# Fitting a nanobody to a helical surface of FliS

A protein surface that mixes hydrocarbon with charge poses two problems for a binder. Its nonpolar side chains need close-fitting cover, while any charged group stripped of water needs a new polar partner. The site considered here, on the bacterial flagellar protein FliS, was such a surface: mostly helical, with aliphatic and aromatic side chains set among polar and often acidic ones.

Target sequence: MTNPYDIYIKTDIETASPLKQIIMLYDKAIVSLKQAVEDIKNNRIKDKVENIHKATDIILALDAALDLEKGGEIAKNLKDLYNFAYNKLLEAHAKNDTELINDIIEILETLRSAWEEIESKS

The binder was a nanobody (VHH) of 118 residues, with binding loops CDR1, CDR2 and CDR3.

Starting sequence: EVQLVESGGGLVQPGGSLTLSCAASGFTIRKIGMAWYRQAPGKKRELVAGVYSPRLTNYMDSVKGRFTISRDNAKNSVYLQMNSLRAEDTAVYYCAAKDLSSLGLEYWGQGTLVTVSS

This is the structural model for those sequences.
């Protein structure tokens, strides 16, 4: 079983637990995407672009922070999932596809819940 | 026990079609990403197609328009329809499951051989 603290590269600053930091990033991405869905519904195009870019930036940061050496199979699998979600967000953005955005939110919420379960046991 | 069993491989002429099936047991595929990978002799394993939901699919560039991945949650199965097969599609095809509830933990089938040859 891979040590969950090895899935991501350690930071030099330990102001919050590494797992709580990951969960906070998921929360910010999910909130931004939920806001983007509302922006589409209310024809707020500039806000939609900003909120989708916040979410894709977070996904890129999560991807870049993966420790593929120490994180083993799980880190590689998360990298694939982040790349998948990123590309599908770009598609949803171009098409203003709120249902596709909601599907991506579900993926992120499921992953977030998995992280929270691990954090609660530590 | 989690198990993935592929079927439907075989010998086919160029331009022909095959349907690969993957039956899952020991878990439900409903909230699980399903994918097909392939590995040709002397090459690295590569992703062919993946599916999480009807709108969340992806394909490698060389198979777009020719291959279709689909899932049947009621039968706990995933399929790969392969049309317009080419010699370069010859490979062992593997079914894989990515369990999002376990941070994408992967399960693999044993593979099924597809040979495209005249």
């Amino acid at each position: 079983m891979t040590n969950p603290y090895d899935i991501y590269i350690k930071t030099d600053i330990e102001t919050a637990s590494p797992l709580k930091q990951i969960i906070m990033l998921y929360d910010k991405a999910i909130v931004s995407l939920k806001q983007a869905v509302e922006d589409i519904k209310n024809n707020r195009i500039k806000d939609k672009v900003e909120n989708i870019h916040k979410a894709t930036d977070i996904i890129l940061a999560l991807d870049a922070a993966l420790d593929l050496e120490k994180g083993g199979e799980i880190a590689k699998n998360l990298k694939d999932l982040y790349n998948f979600a990123y590309n599908k967000l770009l598609e949803a953005h171009a098409k203003n596809d709120t249902e596709l955005i909601n599907d991506i939110i579900e993926i992120l919420e499921t992953l977030r819940s998995a992280w929270e379960e691990i954090e609660s046991k530590s | 026990e989690v198990q993935l069993v592929e079927s439907g491989g075989g010998l086919v002429q160029p331009g022909g079609s095959l349907t690969l099936s993957c039956a899952a047991s020991g878990f439900t595929i409903r909230k699980i990403g399903m994918a097909w990978y392939r590995q040709a002799p002397g090459k690295k394993r590569e992703l062919v197609a993946g599916v999480y939901s009807p709108r969340l699919t992806n394909y490698m560039d060389s198979v777009k328009g020719r291959f279709t991945i689909s899932r049947d949650n009621a039968k706990n199965s995933v399929y790969l329809q392969m049309n317009s097969l080419r010699a370069e599609d010859t490979a062992v095809y593997y079914c894989a499951a990515k369990d999002l509830s376990s941070l994408g933990l992967e399960y693999w089938g044993q593979g099924t051989l597809v040979t495209v040859s005249s």

All structures, and all gains, losses and ties, were computational estimates rather than measurements. Each variant was made from the baseline, the best design up to that point, and compared with it. Numbering ran sequentially along each chain instead of following an antibody scheme, and every substitution was in the binder.

## Variant 1: R55V, N58F and E106S

In CDR2, R55 formed salt bridges with target E99 and D103, and N58 rested against target F84. In CDR3, E106 touched target N77, near the like charge of target E73. Relative to the baseline, the predicted outcome was a loss. No reliable complex emerged. Removing the salt bridges was a plausible cause, but the three effects could not be separated.

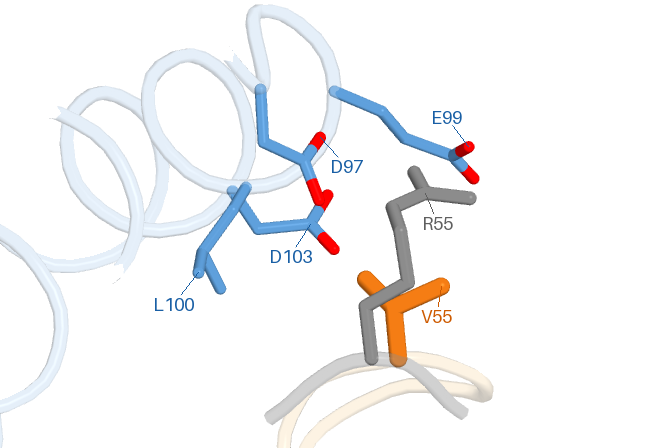
R55V near target D97, E99, L100 and D103, with the old side chain in gray, the new one in orange and target residues in blue. Each close-up shows one of several predicted models, with close polar atoms joined by dashes; the description keeps to bonds found in a majority of the models.

## Variant 2: Y52F, S53G and N58E

Within CDR2, Y52 lay against target I107, S53 hydrogen-bonded to target D103, and N58 met target F84. With these substitutions, modelled association was disfavored relative to the baseline. The binder could not be placed with confidence. Glycine removed a hydroxyl and may have loosened the loop, although either companion substitution could have contributed.

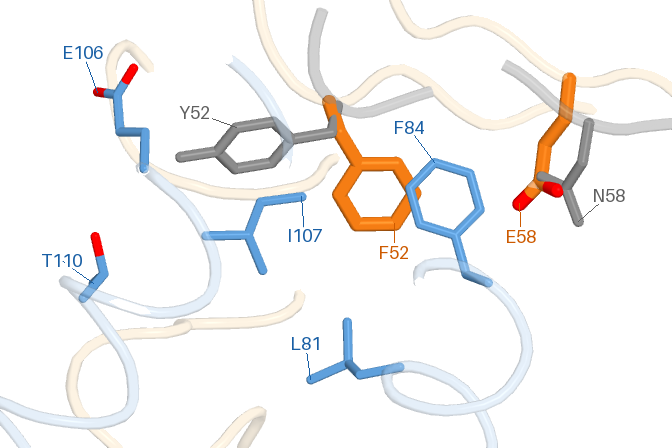
Y52F and N58E with target L81, F84, E106, I107 and T110.

## Variant 3: R55E

This substitution reversed the charge of the arginine paired with target E99 and D103. In simulations, the variant was predicted to bind far less favorably than the baseline. Its geometry was uncertain, but a carboxylate facing these acids probably turned attraction into repulsion.

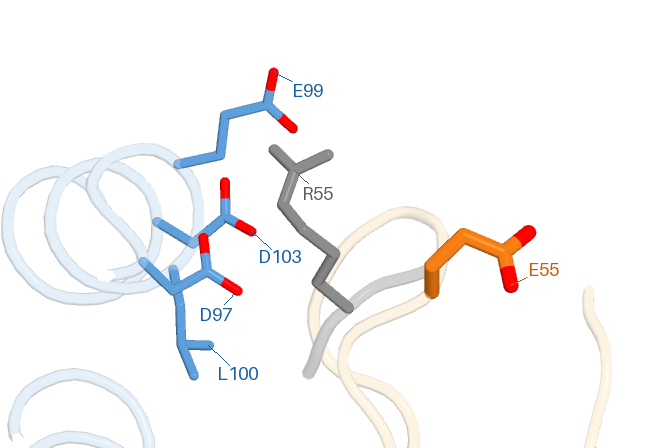
R55E beside target D97, E99, L100 and D103.

## Variant 4: S101V

S101 in CDR3 only grazed target T110 and A114. Bearing valine there, the binder was predicted to bind less strongly. No dependable structure resulted, and the serine's faint contacts did not explain the loss.

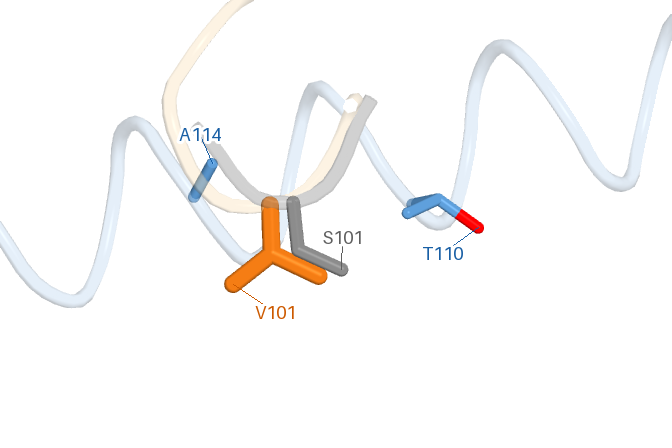
S101V with target T110 and A114.

## Variant 5: S53L, R55Q and G104Y

S53 and R55 both engaged target D103, with R55 also reaching target E99, while the backbone of G104 in CDR3 hydrogen-bonded to target N77. This variant's computed binding was far weaker than the baseline's. Its contacts could not be assigned. The lost hydroxyl, the lost charge and the added bulk were all possible causes.

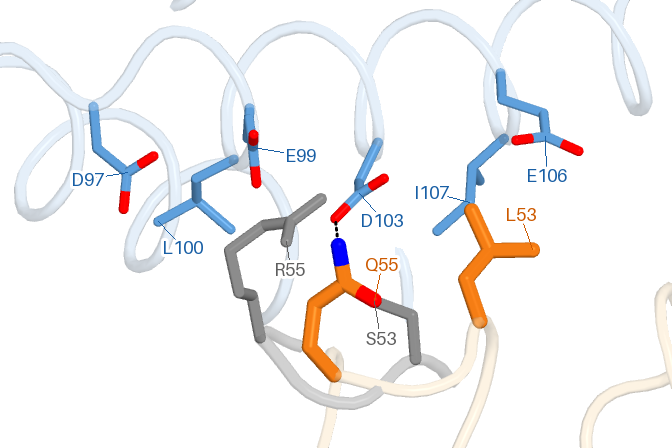
R55Q and S53L among target D97, E99, D103, E106 and I107.

## Variant 6: L100V

Binder L100 in CDR3 nestled among target L81, I107, T110 and L111. The predicted outcome of shortening it was a wash, and leucine was retained. Valine no longer reached I107 but kept the other contacts, which apparently provided enough nonpolar cover.

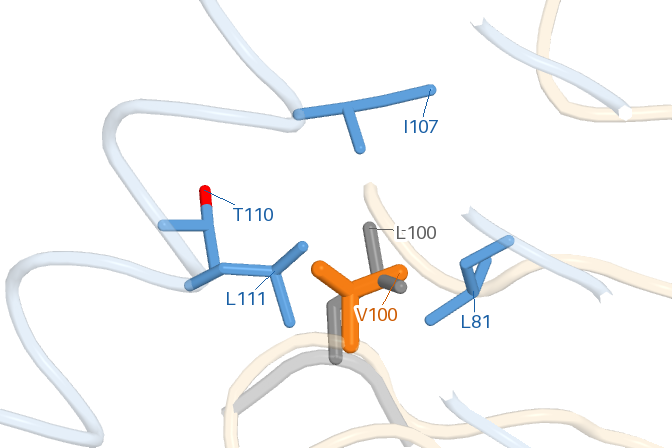
L100V against target L81, I107, T110 and L111.

## Variant 7: S53Y, L100V and E106S

The same shortening was combined with replacement of S53, the partner of target D103, and binder E106, the neighbor of target N77. Association was predicted to be disfavored relative to the baseline, which remained the starting design. No trustworthy arrangement was found. Since L100V alone had been neutral, suspicion fell on the other substitutions or on the combination.

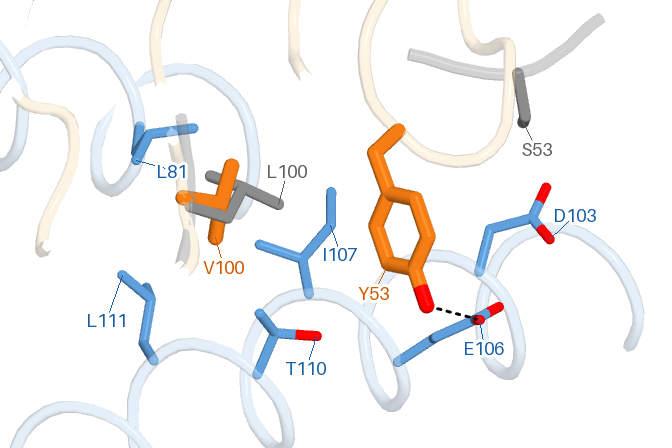
L100V and S53Y with target L81, D103, E106, I107, T110 and L111.

## Variant 8: G33L

G33 in CDR1 had no side chain and no consistent contact with the target. In simulations, the leucine variant was predicted to bind far more favorably than the baseline. L33 settled against target F84, and binder Y52 gained a hydrogen bond to target E106. Leucine probably filled empty space beside the aromatic ring, burying nonpolar surface, and may also have steadied the neighboring loop. G33L was carried forward.

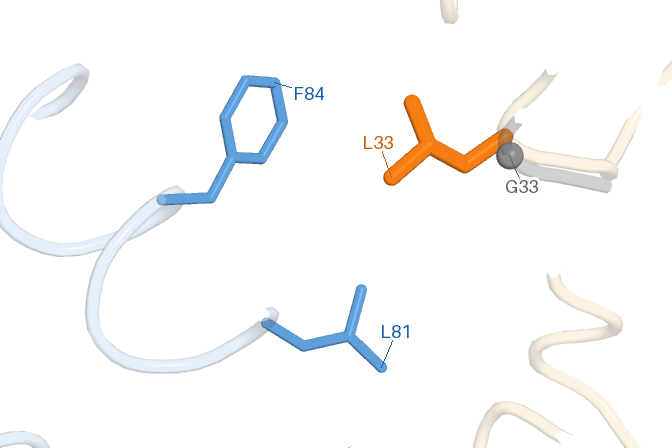
G33L beside target L81 and F84.

## Variant 9: Y52V

In the new baseline, Y52 lay across target D103, E106 and I107 and hydrogen-bonded to that glutamate. Bearing valine instead, the binder was expected to bind far less strongly. The complex was poorly defined, but a short, branched side chain presumably could replace neither the broad ring nor its hydroxyl.

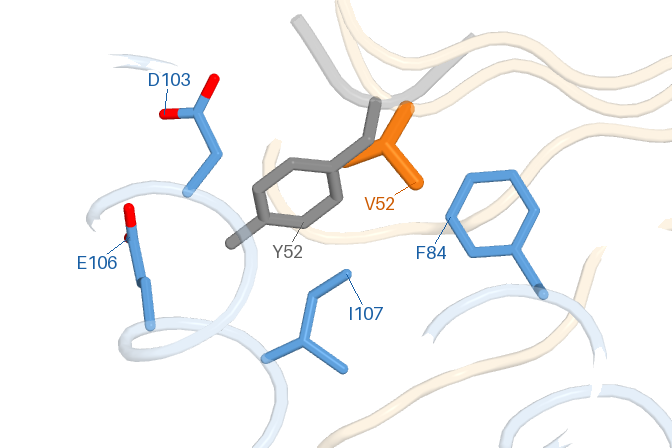
Y52V with target F84, D103, E106 and I107.

## Variant 10: L33I

L33, which touched target F84, was exchanged for its isomer. Computed binding was on par with the baseline, and leucine stayed. Isoleucine only brushed target L81 and I107. The tie suggested that nonpolar bulk at this position, or a backbone less flexible than glycine's, mattered more than the particular contact with F84.

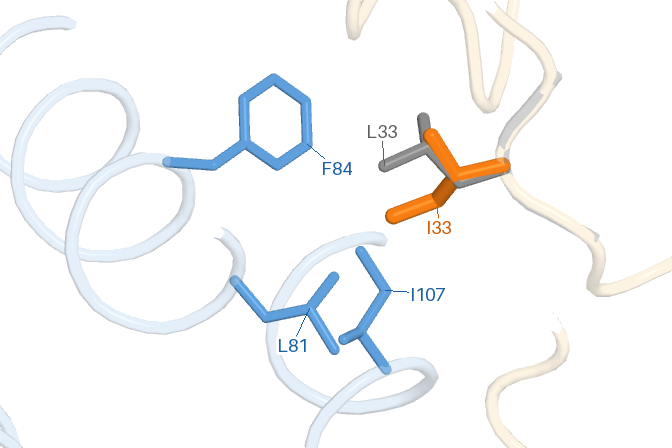
L33I near target L81, F84 and I107.

## Variant 11: L56V, S101V and E106Y

L56 in CDR2 sat among target F84, K88, L100, D103 and I104. Binder S101 skimmed target T110 and A114, and binder E106 met target N77. Against the baseline, the predicted outcome was a large loss. No reliable structure showed why. S101V had been unfavorable alone on an earlier baseline, so it probably contributed, but the others' shares were unknown.

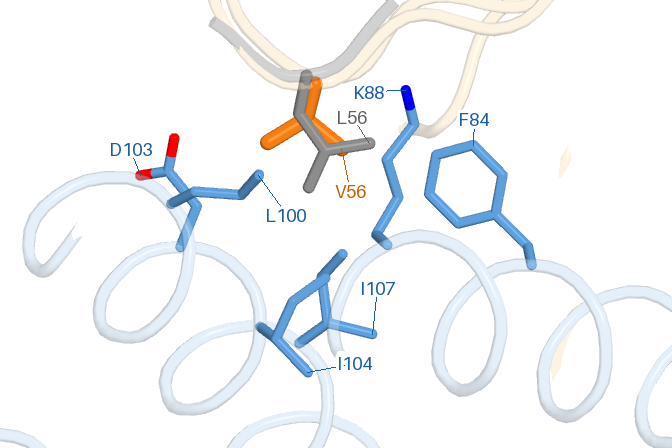
L56V among target F84, K88, L100, D103 and I104.

## Variant 12: Y52F

This substitution removed only the hydroxyl through which Y52 bonded to target E106. Modelled association was disfavored relative to the baseline. Phenylalanine still covered target E106 and I107, but lost the hydrogen bond and the contact with target D103. Set beside the larger loss with valine, this implied that ring and hydroxyl each contributed.

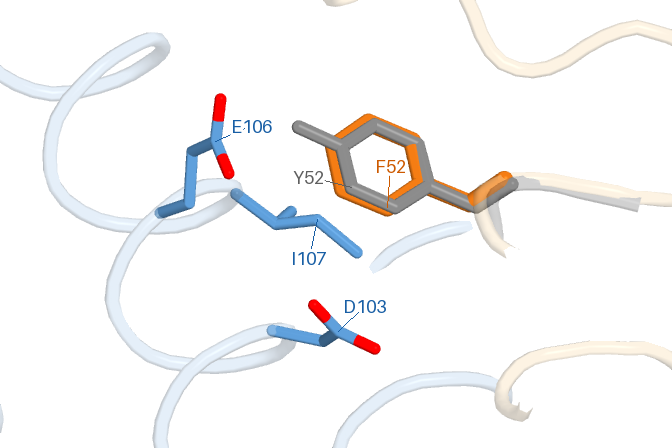
Y52F against target D103, E106 and I107.

## Variant 13: L56A

The leucine surrounded by target F84, K88, L100, D103 and I104 was trimmed to alanine. In simulations, this variant was predicted to bind more favorably than the baseline. A56 touched only F84 and D103, while binder Y52 gained contact with F84. The smaller residue may have relieved crowding and let CDR2 settle better, so fewer contacts at one position need not have meant a poorer fit. L56A joined G33L in the baseline.

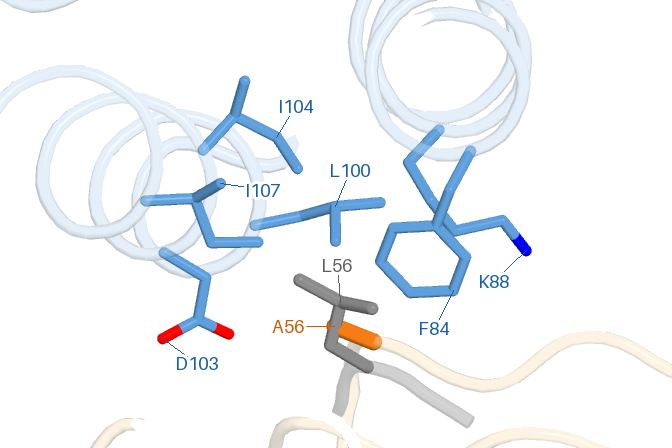
L56A among target F84, K88, L100, D103 and I104.

## Variant 14: R55Y, K98L and L100S

R55 now formed salt bridges with target D97 and E99. K98 in CDR3 paired with target D80 and touched target L81, while binder L100 covered target L81, I107, T110 and L111. Bearing all three substitutions, the binder was predicted to bind far less strongly.

Y55 still touched target E99, and L98 met target N77 and L81, but neither could form a salt bridge. S100 reached only target T110 and L111. Losing charge pairing and nonpolar cover together was the likely cause, although no single substitution could be blamed.

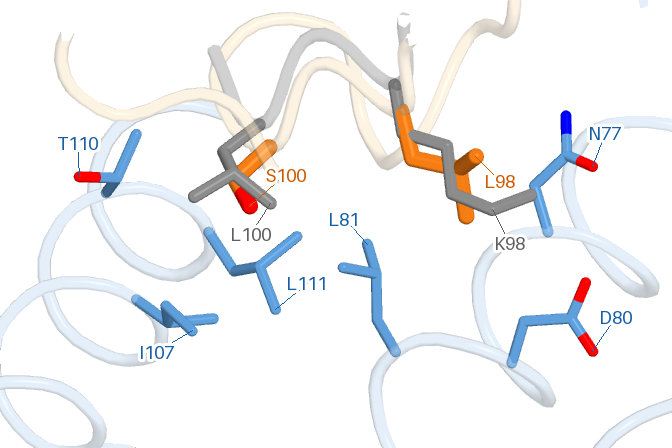
L100S and K98L with target N77, D80, L81, I107, T110 and L111.

## Variant 15: N58D, K98Y and E106L

N58 rested on target F84, and K98 engaged target D80 and L81. Binder E106 touched target N77, with its negative charge close to target E73 and D80. This variant's computed binding was stronger than the baseline's, and all three substitutions were carried forward.

D58 kept the F84 contact, reached target K88 and hydrogen-bonded to target N87. Y98 spread over target N77, D80 and L81 and hydrogen-bonded to D80, as did Y37 from the binder's framework. L106 kept the N77 contact without bringing a charge near the acids. The tyrosine hydroxyls may have compensated for the lost salt bridge while leucine eased repulsion, but the gain could be credited only to the set.

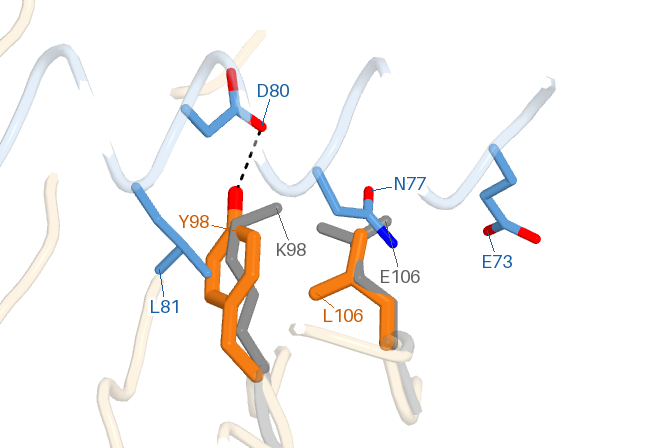
K98Y and E106L beside target E73, N77, D80 and L81.

## Variant 16: G104Y

G104 bonded through its backbone to target N77. With the updated baseline as the comparison, the predicted outcome of placing tyrosine there was a large loss. Y104 touched target I74, but the backbone bond disappeared. Binder Y98 also lost its hold on target D80, and binder L103 parted from I74. The ring probably displaced CDR3, spreading the disruption beyond its own position.

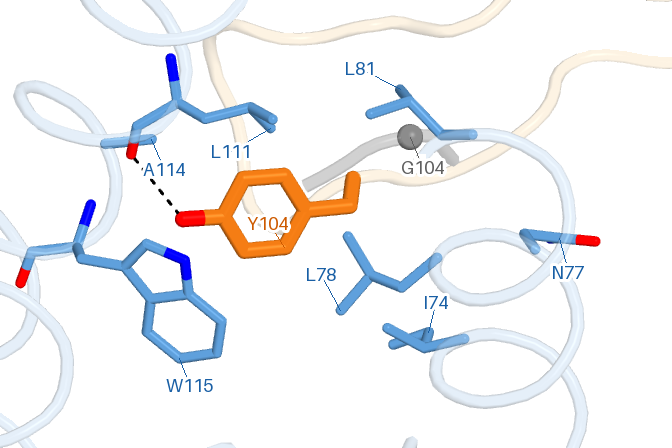
G104Y among target I74, N77, L78, L81 and W115.

## Variant 17: L106P

Binder L106 lay against target N77. With proline there, modelled association was strongly disfavored relative to the baseline. P106 touched target E73 as well as N77, but binder Y98 no longer fitted closely against target D80. These modest changes hardly explained so large a loss. Proline restricts the backbone and lacks an amide hydrogen, so it may have strained the loop.

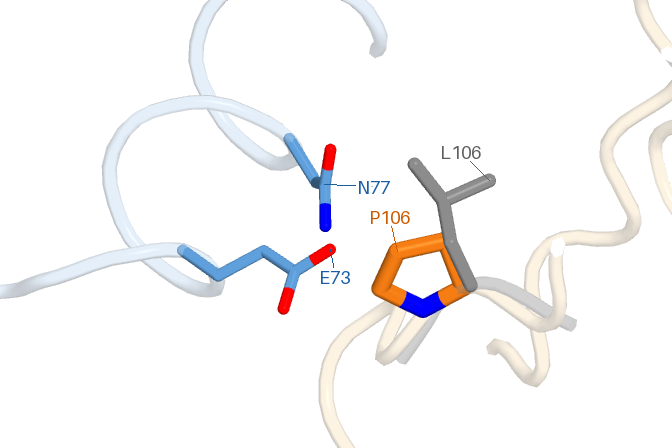
L106P next to target E73 and N77.

## Variant 18: D58Y, S102R and L106E

D58 contacted target F84 and K88 and bonded to target N87. S102 in CDR3 lightly brushed target I74 and A114, and L106 met target N77. In simulations, the variant was predicted to bind far less favorably than the baseline.

Y58 kept only F84, R102 merely grazed A114, and binder E106 again placed a negative charge near target E73. Binder L33 and Y52 both lost contact with F84, and binder Y37 lost its bond to target D80. Renewed repulsion and a disturbed fit around F84 were plausible causes, though neither was isolated.

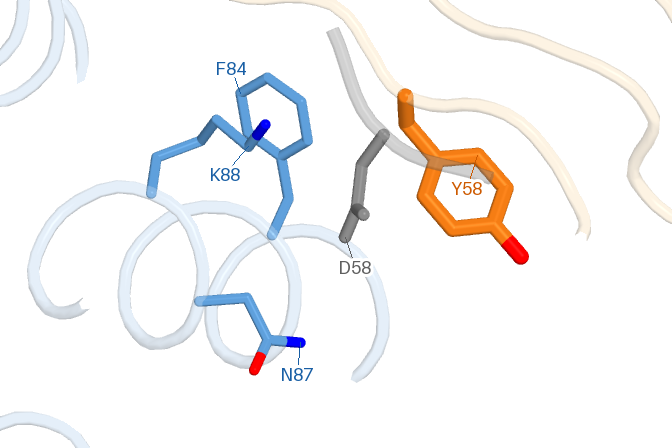
D58Y with target F84, N87 and K88.

## The final design

The best design was variant 15, which carried G33L, L56A, N58D, K98Y and E106L. It was predicted to bind far more favorably than the start, and its interface was modelled with confidence.

Final sequence: EVQLVESGGGLVQPGGSLTLSCAASGFTIRKILMAWYRQAPGKKRELVAGVYSPRATDYMDSVKGRFTISRDNAKNSVYLQMNSLRAEDTAVYYCAAYDLSSLGLLYWGQGTLVTVSS

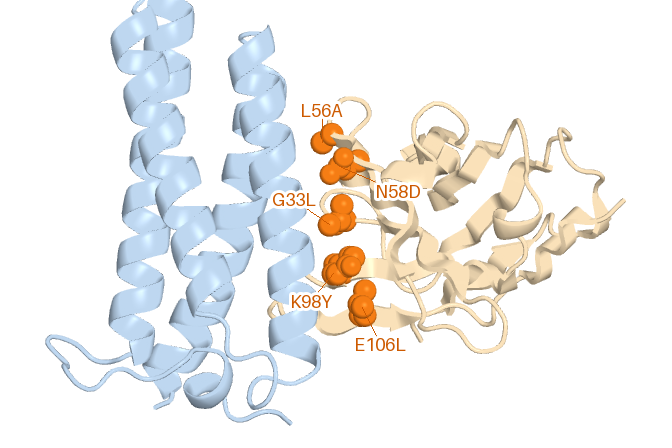
The whole final complex, with the target in pale blue, the binder in pale orange and side chains that differ from the start as orange spheres.

## What FliS wanted from a binder

The predictions favored nonpolar cover for the target's helices. Leucine or isoleucine suited binder position 33, near target L81 and F84, and leucine or valine suited position 100, over target L81, T110 and L111. Alanine was preferred to leucine at position 56. Binder L103 covered target I74, A114, W115 and I118, although it was never varied.

For the target's polar groups, the predictions favored matched partners: tyrosine at binder position 52 for target E106, arginine at 55 for target D97 and E99, and glycine at 104 for a backbone bond to target N77. Binder S53 bonded to target D103, but was replaced only in combinations. Binder D58, Y98 and L106 were favored as a group, offering hydrogen bonds to target N87 and D80 and an uncharged neighbor for target E73.

The predictions argued against negative charge at binder position 55 and probably at 106, loss of the ring or hydroxyl at 52, valine at 101, a bulky ring at 104 and proline at 106. Overall, they favored adding bulk where there was room, keeping side chains small where the loops ran close to the target, and meeting its acids with positive charge or hydroxyl groups.